Scientist: What surface of the target does this nanobody cover?

Colleague: A patch of helices and loops on a Death-on-curing family protein from Bifidobacterium, with both hydrophobic and charged side chains. Every structure and binding effect we discuss is computed rather than measured.

Scientist: Here are the sequences, numbered consecutively rather than by an antibody scheme.

Target: MTTSSRGYAPISMSDEEISMLVSSLMDIHREVVKERGFSLGARIPDVVRTQIEGRIESVILSSFGDHFGTTPADRFSDIFEQMAHFAYHMAKGHIFADGNKRTTMISCFSILKSEHIEITTQDAVEARENEVYIYIQQLVTGETGEKDFSDFLRTHSQKMASTEEFKRE

Starting nanobody: EVQLQESGGGLVQAGGSLRLSCAASGSISDAFFTGWYRQAPGKQREVVAVILQDGEGVYVDSVKGRFTISRDNAKNTVYLQMNSLKPEDTAVYYCNVFFMEGEIYDEWGKGTLVTVSS

Predicted starting complex, target first:
């Protein structure tokens, strides 16, 4: 696929990339809950953390890994459809009691940014006021579906040609 | 905020069974996890079993296959069925609930003593 005109293809992740993404999502969630004042006596036991990491890995595999002999390119038409699938299952999957939606939103931005795609939304002071966060909330409640969310991402996307184009110039 | 009250502890012979209950003063259905810890004499408190928000039970290896955690959301109660008890299960058992929605905090019960005799 060529760079800018074809930069919306689904992405595939290796086992190593999936493992790194699991760790990154745990780090993102840790920062999300840190902002809200974590109790000194509150600790997540190792057995719970391992279970949560397994749940995250399952979602990542279904979105970015080979699945029943198919690749992401076989399952998704573009990265936005892929990201909507990821966001839906991350947010609805009972991974964390709170911070799922914010963790999902930040993860989506991070993954898309690594592919030089920015999502342009209205300015928001708080994460829960962000249009992407609100859309993820609507996915969880059933007010909207993955197709509508992928359409939202697609119509609000901007390929960040500046970084990629600088490197090629 | 949520208060927890354990019951069901006592003295039992090895190989026996006990069922612990933890009644909460409010809803625990939205807790990230609710569960049981124990503290044996001279040891640090350790996790035994927790039930996650979706109802999945998670256990430490030393109790898998012997202990079963369950939750009744209508009664705001969590149970620990302890079978095939061993002397090393002797401890004070504490109920704990961990919330992440809204404010992040946990609450502890006062504990119930379980003594397993040889």
């Amino acid at each position: 696929m060529t760079t800018s005109s074809r930069g919306y293809a689904p992405i595939s992740m290796s086992d190593e990339e999936i493992s790194m993404l699991v760790s990154s999502l745990m780090d993102i969630h840790r920062e999300v809950v840190k902002e809200r004042g974590f109790s000194l006596g509150a600790r997540i036991p190792d057995v719970v953390r391992t279970q949560i990491e397994g749940r995250i890995e399952s979602v990542i595999l279904s979105s970015f890994g080979d699945h029943f002999g198919t690749t992401p390119a076989d399952r998704f038409s573009d990265i936005f459809e892929q990201m909507a699938h990821f966001a839906y299952h991350m947010a609805k999957g009972h991974i964390f009691a709170d911070g799922n939606k914010r963790t999902t939103m930040i993860s989506c931005f991070s993954i898309l940014k690594s592919e030089h795609i920015e999502i342009t939304t209205q300015d928001a002071v708080e994460a829960r006021e962000n249009e992407v966060y609100i859309y993820i909330q609507q996915l969880v409640t059933g007010e909207t579906g993955e197709k509508d969310f992928s359409d939202f991402l697609r119509t609000h996307s901007q390929k960040m040609a500046s970084t990629e184009e600088f490197k090629r110039e | 905020e949520v208060q927890l009250q354990e019951s069901g502890g006592g003295l039992v012979q090895a190989g026996g069974s006990l069922r612990l209950s933890c009644a909460a003063s409010g809803s625990i259905s939205d807790a990230f996890f609710t569960g049981w810890y124990r503290q044996a004499p001279g040891k640090q408190r350790e996790v035994v079993a927790v039930i996650l928000q979706d109802g999945e039970g998670v256990y430490v290896d030393s109790v898998k296959g012997r202990f079963t955690i369950s939750r009744d959301n209508a009664k705001n109660t969590v149970y620990l069925q302890m079978n095939s008890l061993k002397p090393e299960d002797t401890a004070v058992y504490y109920c704990n609930v961990f919330f992440m929605e809204g404010e992040i905090y946990d609450e502890w019960g006062k504990g119930t003593l379980v003594t397993v005799s040889s």

Each mutant builds on the best design so far and is compared with it. What does Asp106Leu in the binder's CDR3 do?

Colleague: It is predicted to bind much more weakly. Asp106 has no steady target contact and the mutant has no reliable pose, so contacts don't explain the loss.

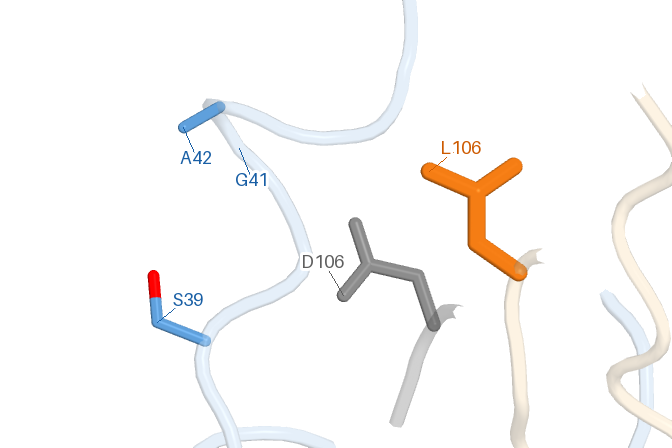
Asp106Leu beside the target's Ser39, Gly41 and Ala42, with the old side chain gray, the new one orange and target residues blue. Dashes in these pictures mark polar contacts in a single prediction; a bond that most other predictions lack is treated as absent in the text.

Scientist: What about Phe33Gln in CDR1 with Asp54Asn in CDR2?

Colleague: The pair is computed to be very unfavorable. Phe33 packs against the target's Pro45 and Val48, while Asp54 forms a salt bridge with its Arg55. The mutant cannot be placed confidently, and losing either the ring or the charge could be responsible.

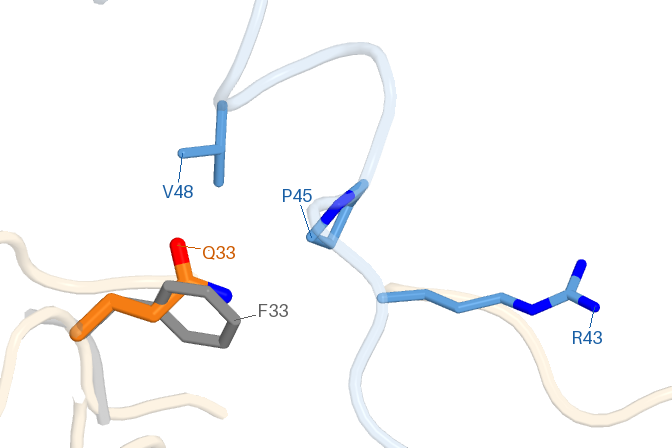
Phe33Gln, laid onto the earlier pose, near the target's Arg43, Pro45 and Val48.

Scientist: And Gln53Lys in CDR2 with Glu103Tyr in CDR3?

Colleague: Predicted binding is weaker. Gln53 grazes the target's Phe96 and Ala97, and lysine grazes only Ala97. Tyrosine loses Glu103's faint contact with target Arg36. Both mutations make the binder more positive, which may suit this arginine-bearing surface poorly.

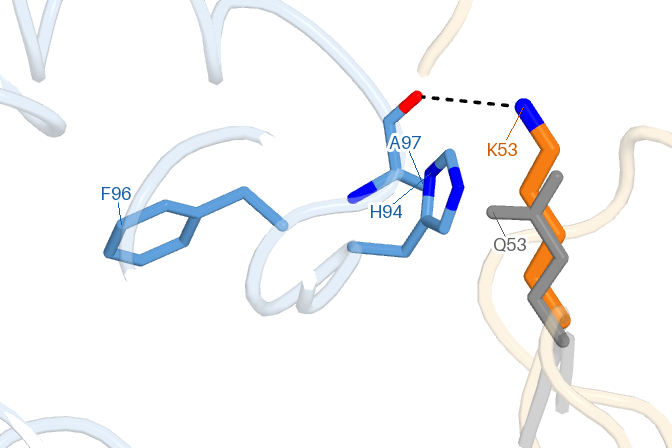
Gln53Lys near the target's His94, Phe96 and Ala97.

Scientist: How does Asp106Glu fare?

Colleague: It is predicted to be harmless, with no real gain, so Asp106 stays. Neither acid contacts the target steadily. Given the leucine result, charge or polarity may matter here indirectly.

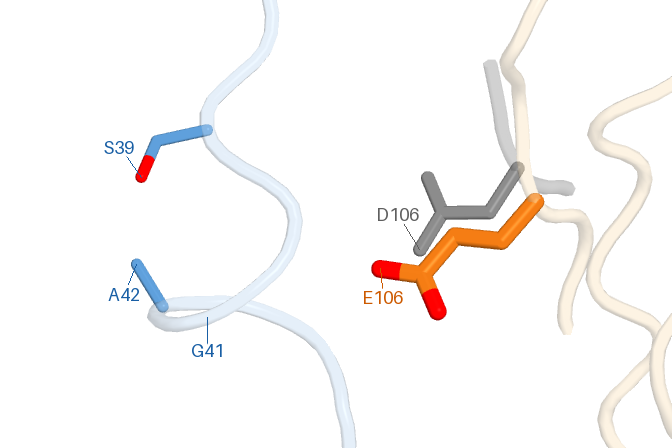
Asp106Glu beside the target's Ser39, Gly41 and Ala42.

Scientist: What happens with Met100Gly and Glu101Arg in CDR3?

Colleague: Together they are expected to enhance affinity, and both are kept. Met100 packs against the target's His29, Val33 and Asp98, whereas glycine only brushes Ala97 and Asp98. Glu101 lightly touches target Arg36, Ala97 and Asp98; arginine, only Ala97. These sparser contacts don't explain the gain, though glycine may let the loop settle, or removing the acid may ease repulsion from Asp98.

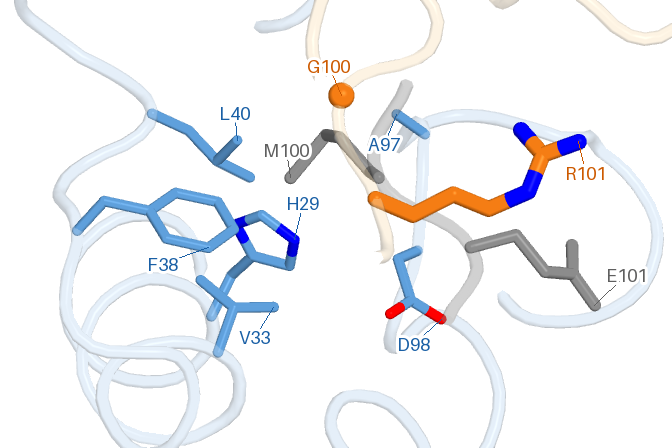
Met100Gly and Glu101Arg with the target's His29, Val33, Phe38, Leu40, Ala97 and Asp98.

Scientist: And Leu52Phe in CDR2?

Colleague: This mutant is predicted to bind more tightly and becomes the best design so far. Leucine hardly reaches the target's Gln51 and Arg55, but phenylalanine packs against both and against Val48. The broad ring probably covers this helix face better, although the binder's Phe98 loses its packing on target Arg43.

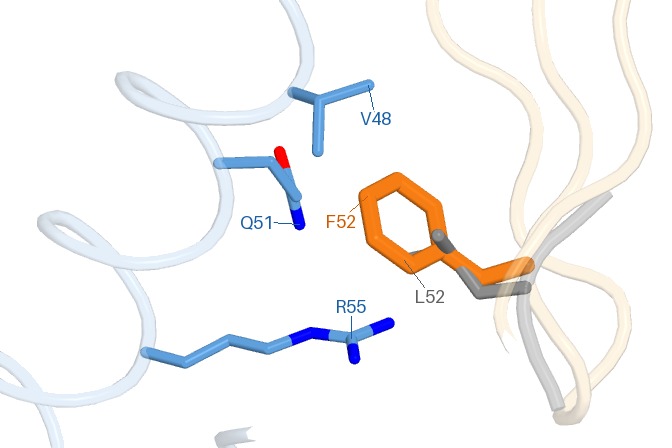
Leu52Phe with the target's Val48, Gln51 and Arg55.

Scientist: What of Val50Ser with Asp54Glu, both in CDR2?

Colleague: They are predicted to be very harmful, and no dependable pose emerges. Val50 rests on target Val48, a hydrophobic partner ill suited to serine. Glutamate keeps Asp54's charge, but its extra length might misalign the bridge to target Arg55. Either could be the cause.

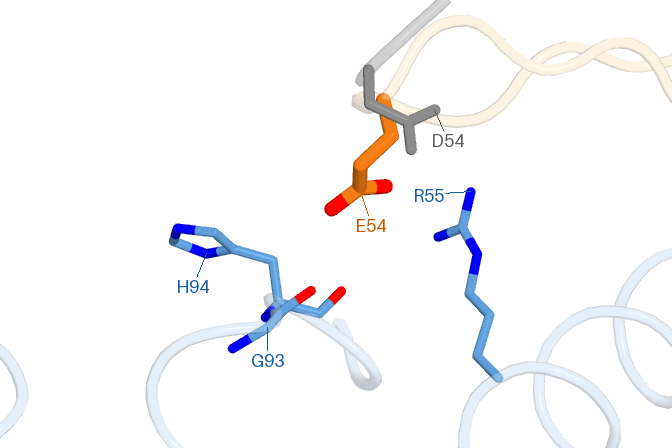
Asp54Glu, laid onto the earlier pose, near the target's Arg55, Gly93 and His94.

Scientist: Does Tyr59Trp in CDR2 change anything?

Colleague: Predicted binding is essentially unchanged, and Tyr59 stays. Either residue only skims target Val47, so a larger ring seems to have little to grip.

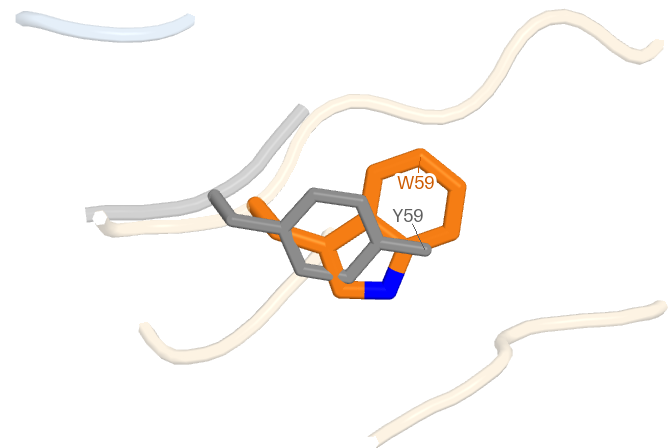
Tyr59Trp, with no target residue close enough to be drawn.

Scientist: How about Val58Ala in CDR2 with Gly100Met in CDR3?

Colleague: That is expected to reduce affinity sharply. Val58 packs against the target's Val47 and Gln51, while the smaller alanine just grazes Val47. The restored methionine presses on target Ala97 and Asp98, and the binder's Val50 gains target Val47. However, binder Phe32 loses target Ile95 and Phe52 loses Arg55, suggesting a disturbed fit that I can't assign to one mutation.

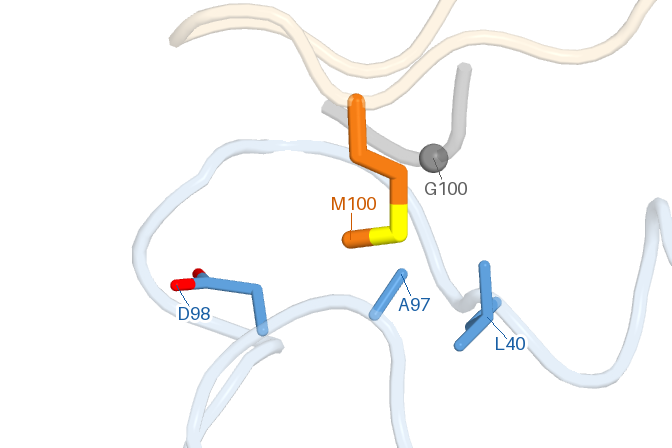
Gly100Met near the target's Leu40, Ala97 and Asp98.

Scientist: And Phe99Trp with Ile104Val in CDR3?

Colleague: The combination is computed to be favorable, so both carry forward. Either ring at 99 only brushes target Ala97, and at this stage neither residue at 104 makes steady contact. The binder's Tyr105, though, gains packing on target Arg43, so the pair may act by reshaping the loop.

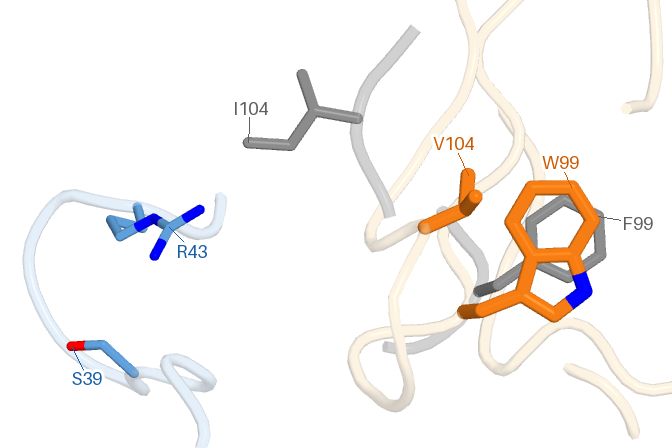
Phe99Trp and Ile104Val with the target's Ser39 and Arg43.

Scientist: What does Tyr105Glu do in that loop?

Colleague: It is predicted to be neutral, and tyrosine is retained. Tyr105 hydrogen-bonds to the backbone of the target's Gly37 and Phe38 and packs against Phe38 and Arg43. Glutamate trades all that for a salt bridge with Arg43, which apparently compensates.

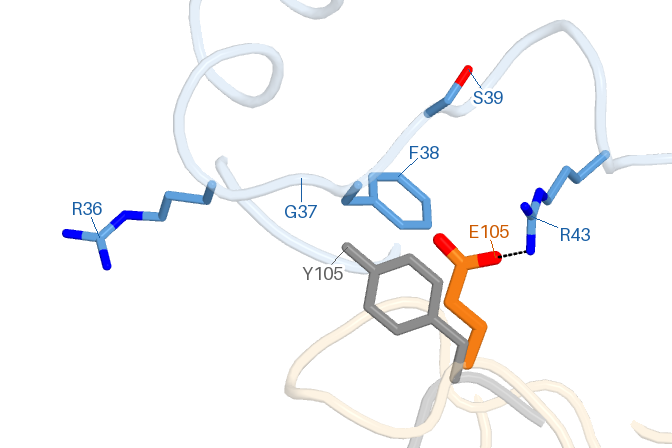
Tyr105Glu with the target's Arg36, Gly37, Phe38, Ser39 and Arg43.

Scientist: And Phe52Lys with Asp54His in CDR2?

Colleague: Predicted binding is far weaker. The ring's packing and the salt bridge to target Arg55 both vanish. The binder adopts a different pose, with lysine pairing with target Glu57 and histidine making no steady contact. That new bridge appears to be a poor substitute.

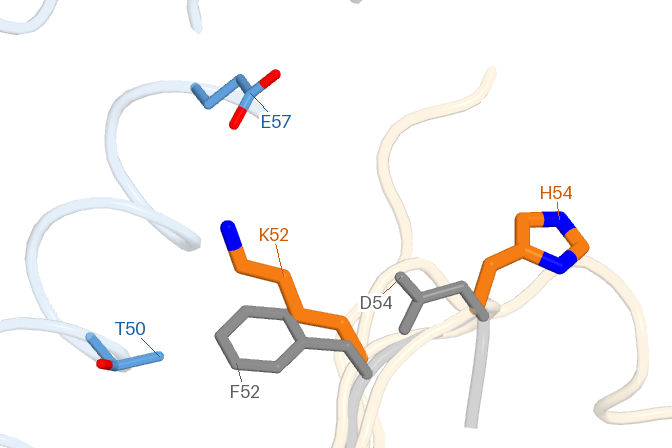
Phe52Lys and Asp54His, with the old binder laid onto the new pose, near the target's Thr50 and Glu57.

Scientist: What about Phe52Ser with Phe98Trp in CDR3?

Colleague: These are computed to be strongly unfavorable, leaving the pose uncertain. Serine is probably too small to replace Phe52 on the helix, and tryptophan may crowd the spot where Phe98 meets the target's Phe38 and Ile44. Their effects can't be separated.

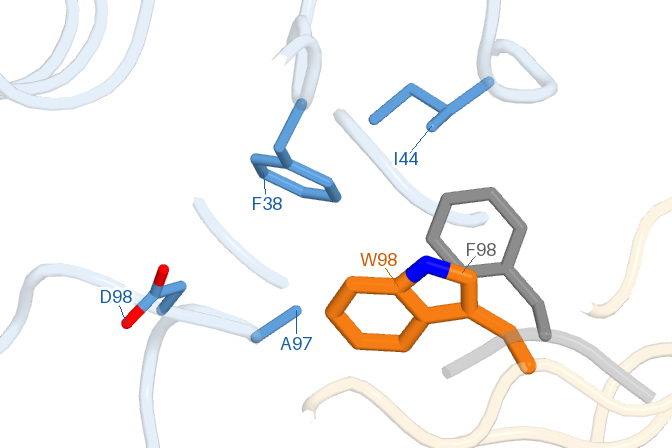
Phe98Trp, laid onto the earlier pose, near the target's Phe38, Ile44, Ala97 and Asp98.

Scientist: And Phe52Glu alone?

Colleague: It is predicted to bind far more weakly, with no trustworthy pose. An acid might seem to suit target Arg55, but the ring also covers Val48 and Gln51, so hydrophobic surface likely matters more here.

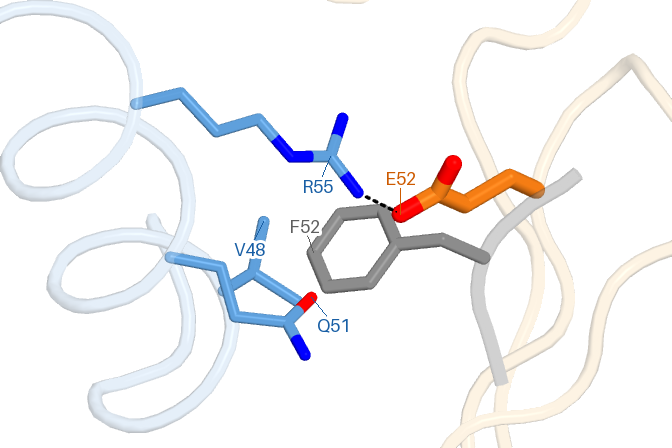
Phe52Glu with the target's Val48, Gln51 and Arg55.

Scientist: How does Phe52Val compare?

Colleague: It is expected to reduce affinity. Valine still packs against the target's Val48 and Gln51 but misses Arg55. The binder's Asp54 loses its salt bridge, and its Tyr37 loses target Pro45. New hydrogen bonds from binder Gln53 to target Arg55 and His94 apparently don't make up for this. Reach seems to count alongside hydrophobicity.

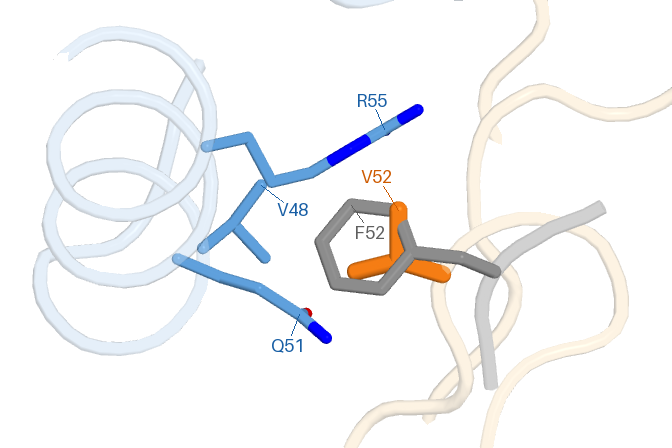
Phe52Val with the target's Val48, Gln51 and Arg55.

Scientist: What about Val50Trp in CDR2 with Gly100Ile in CDR3?

Colleague: The prediction is that they are very harmful, and the binder finds no convincing placement. Tryptophan may be too bulky where Val50 meets target Val48. Isoleucine could also constrain the loop where Gly100 skims the target's Phe38, Ala97 and Asp98.

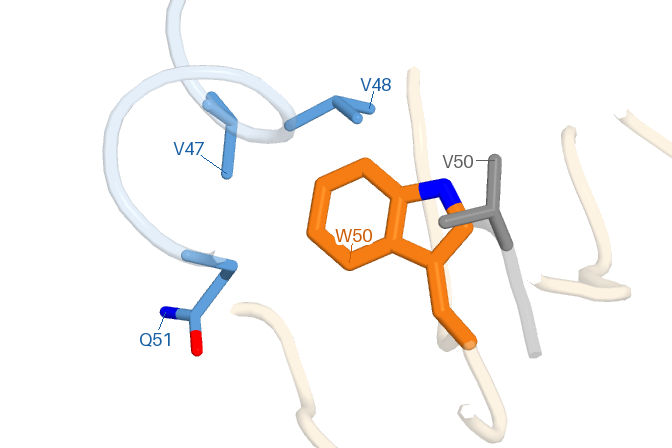
Val50Trp near the target's Val47, Val48 and Gln51.

Scientist: And Phe32Ser in CDR1 with Tyr105His in CDR3?

Colleague: Predicted binding is much weaker. Phe32 nestles among the target's Ile52, Ile95, Phe96 and Ala97, whereas serine only grazes Ala97. Histidine keeps none of Tyr105's contacts, and binder Phe52 gaining target Ile52 seems little compensation. Uncovering that hydrophobic patch is a plausible cause, though the histidine may contribute.

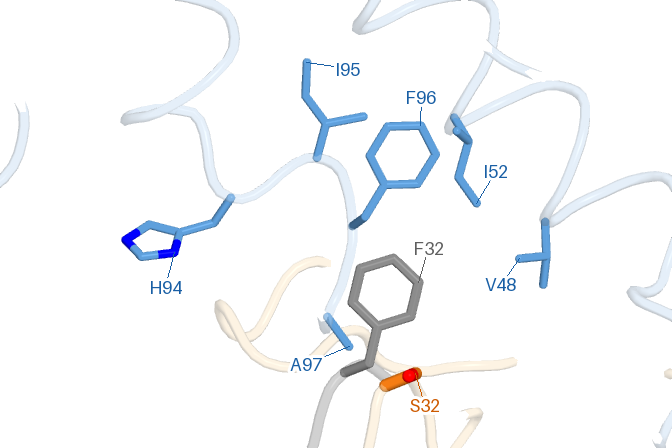
Phe32Ser with the target's Val48, Ile52, His94, Ile95, Phe96 and Ala97.

Scientist: Which design is best overall?

Colleague: The one carrying Leu52Phe, Phe99Trp, Met100Gly, Glu101Arg and Ile104Val. It is predicted to bind much more tightly than the start, with a confidently modelled interface.

Final nanobody: EVQLQESGGGLVQAGGSLRLSCAASGSISDAFFTGWYRQAPGKQREVVAVIFQDGEGVYVDSVKGRFTISRDNAKNTVYLQMNSLKPEDTAVYYCNVFWGRGEVYDEWGKGTLVTVSS

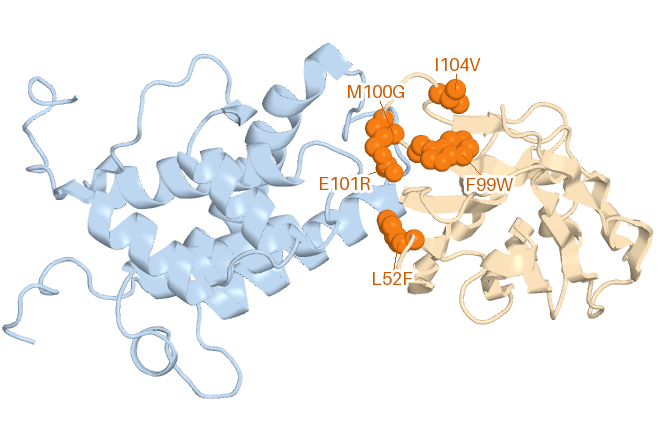
The final complex, with the target pale blue, the binder pale orange and side chains that differ from the start as orange spheres.

Scientist: So what does this target want from a binder?

Colleague: The predictions favor broad hydrophobic coverage with a few polar anchors. The clearest preference is phenylalanine at binder position 52, across the target's Val48, Gln51 and Arg55. The binder's Phe32 covers the patch around target Ile95, Phe33 and Tyr37 meet Pro45, and Phe98 meets Phe38 and Ile44. Compact valines at binder positions 47, 50 and 58 fit along target Pro45 to Gln51.

Among the binder's polar anchors, Asp54 pairs with target Arg55, and Arg101, next to the flexible Gly100, hydrogen-bonds to the backbone of target Ala97. Position 105 can engage target Arg43 with tyrosine or glutamate.

The predictions argue against small or charged residues at binder position 52 and against replacing the acid at 106 with leucine. They also discourage shrinking the interface rings, resizing Val50 or Val58, or replacing Asp54, though that evidence comes from paired mutations.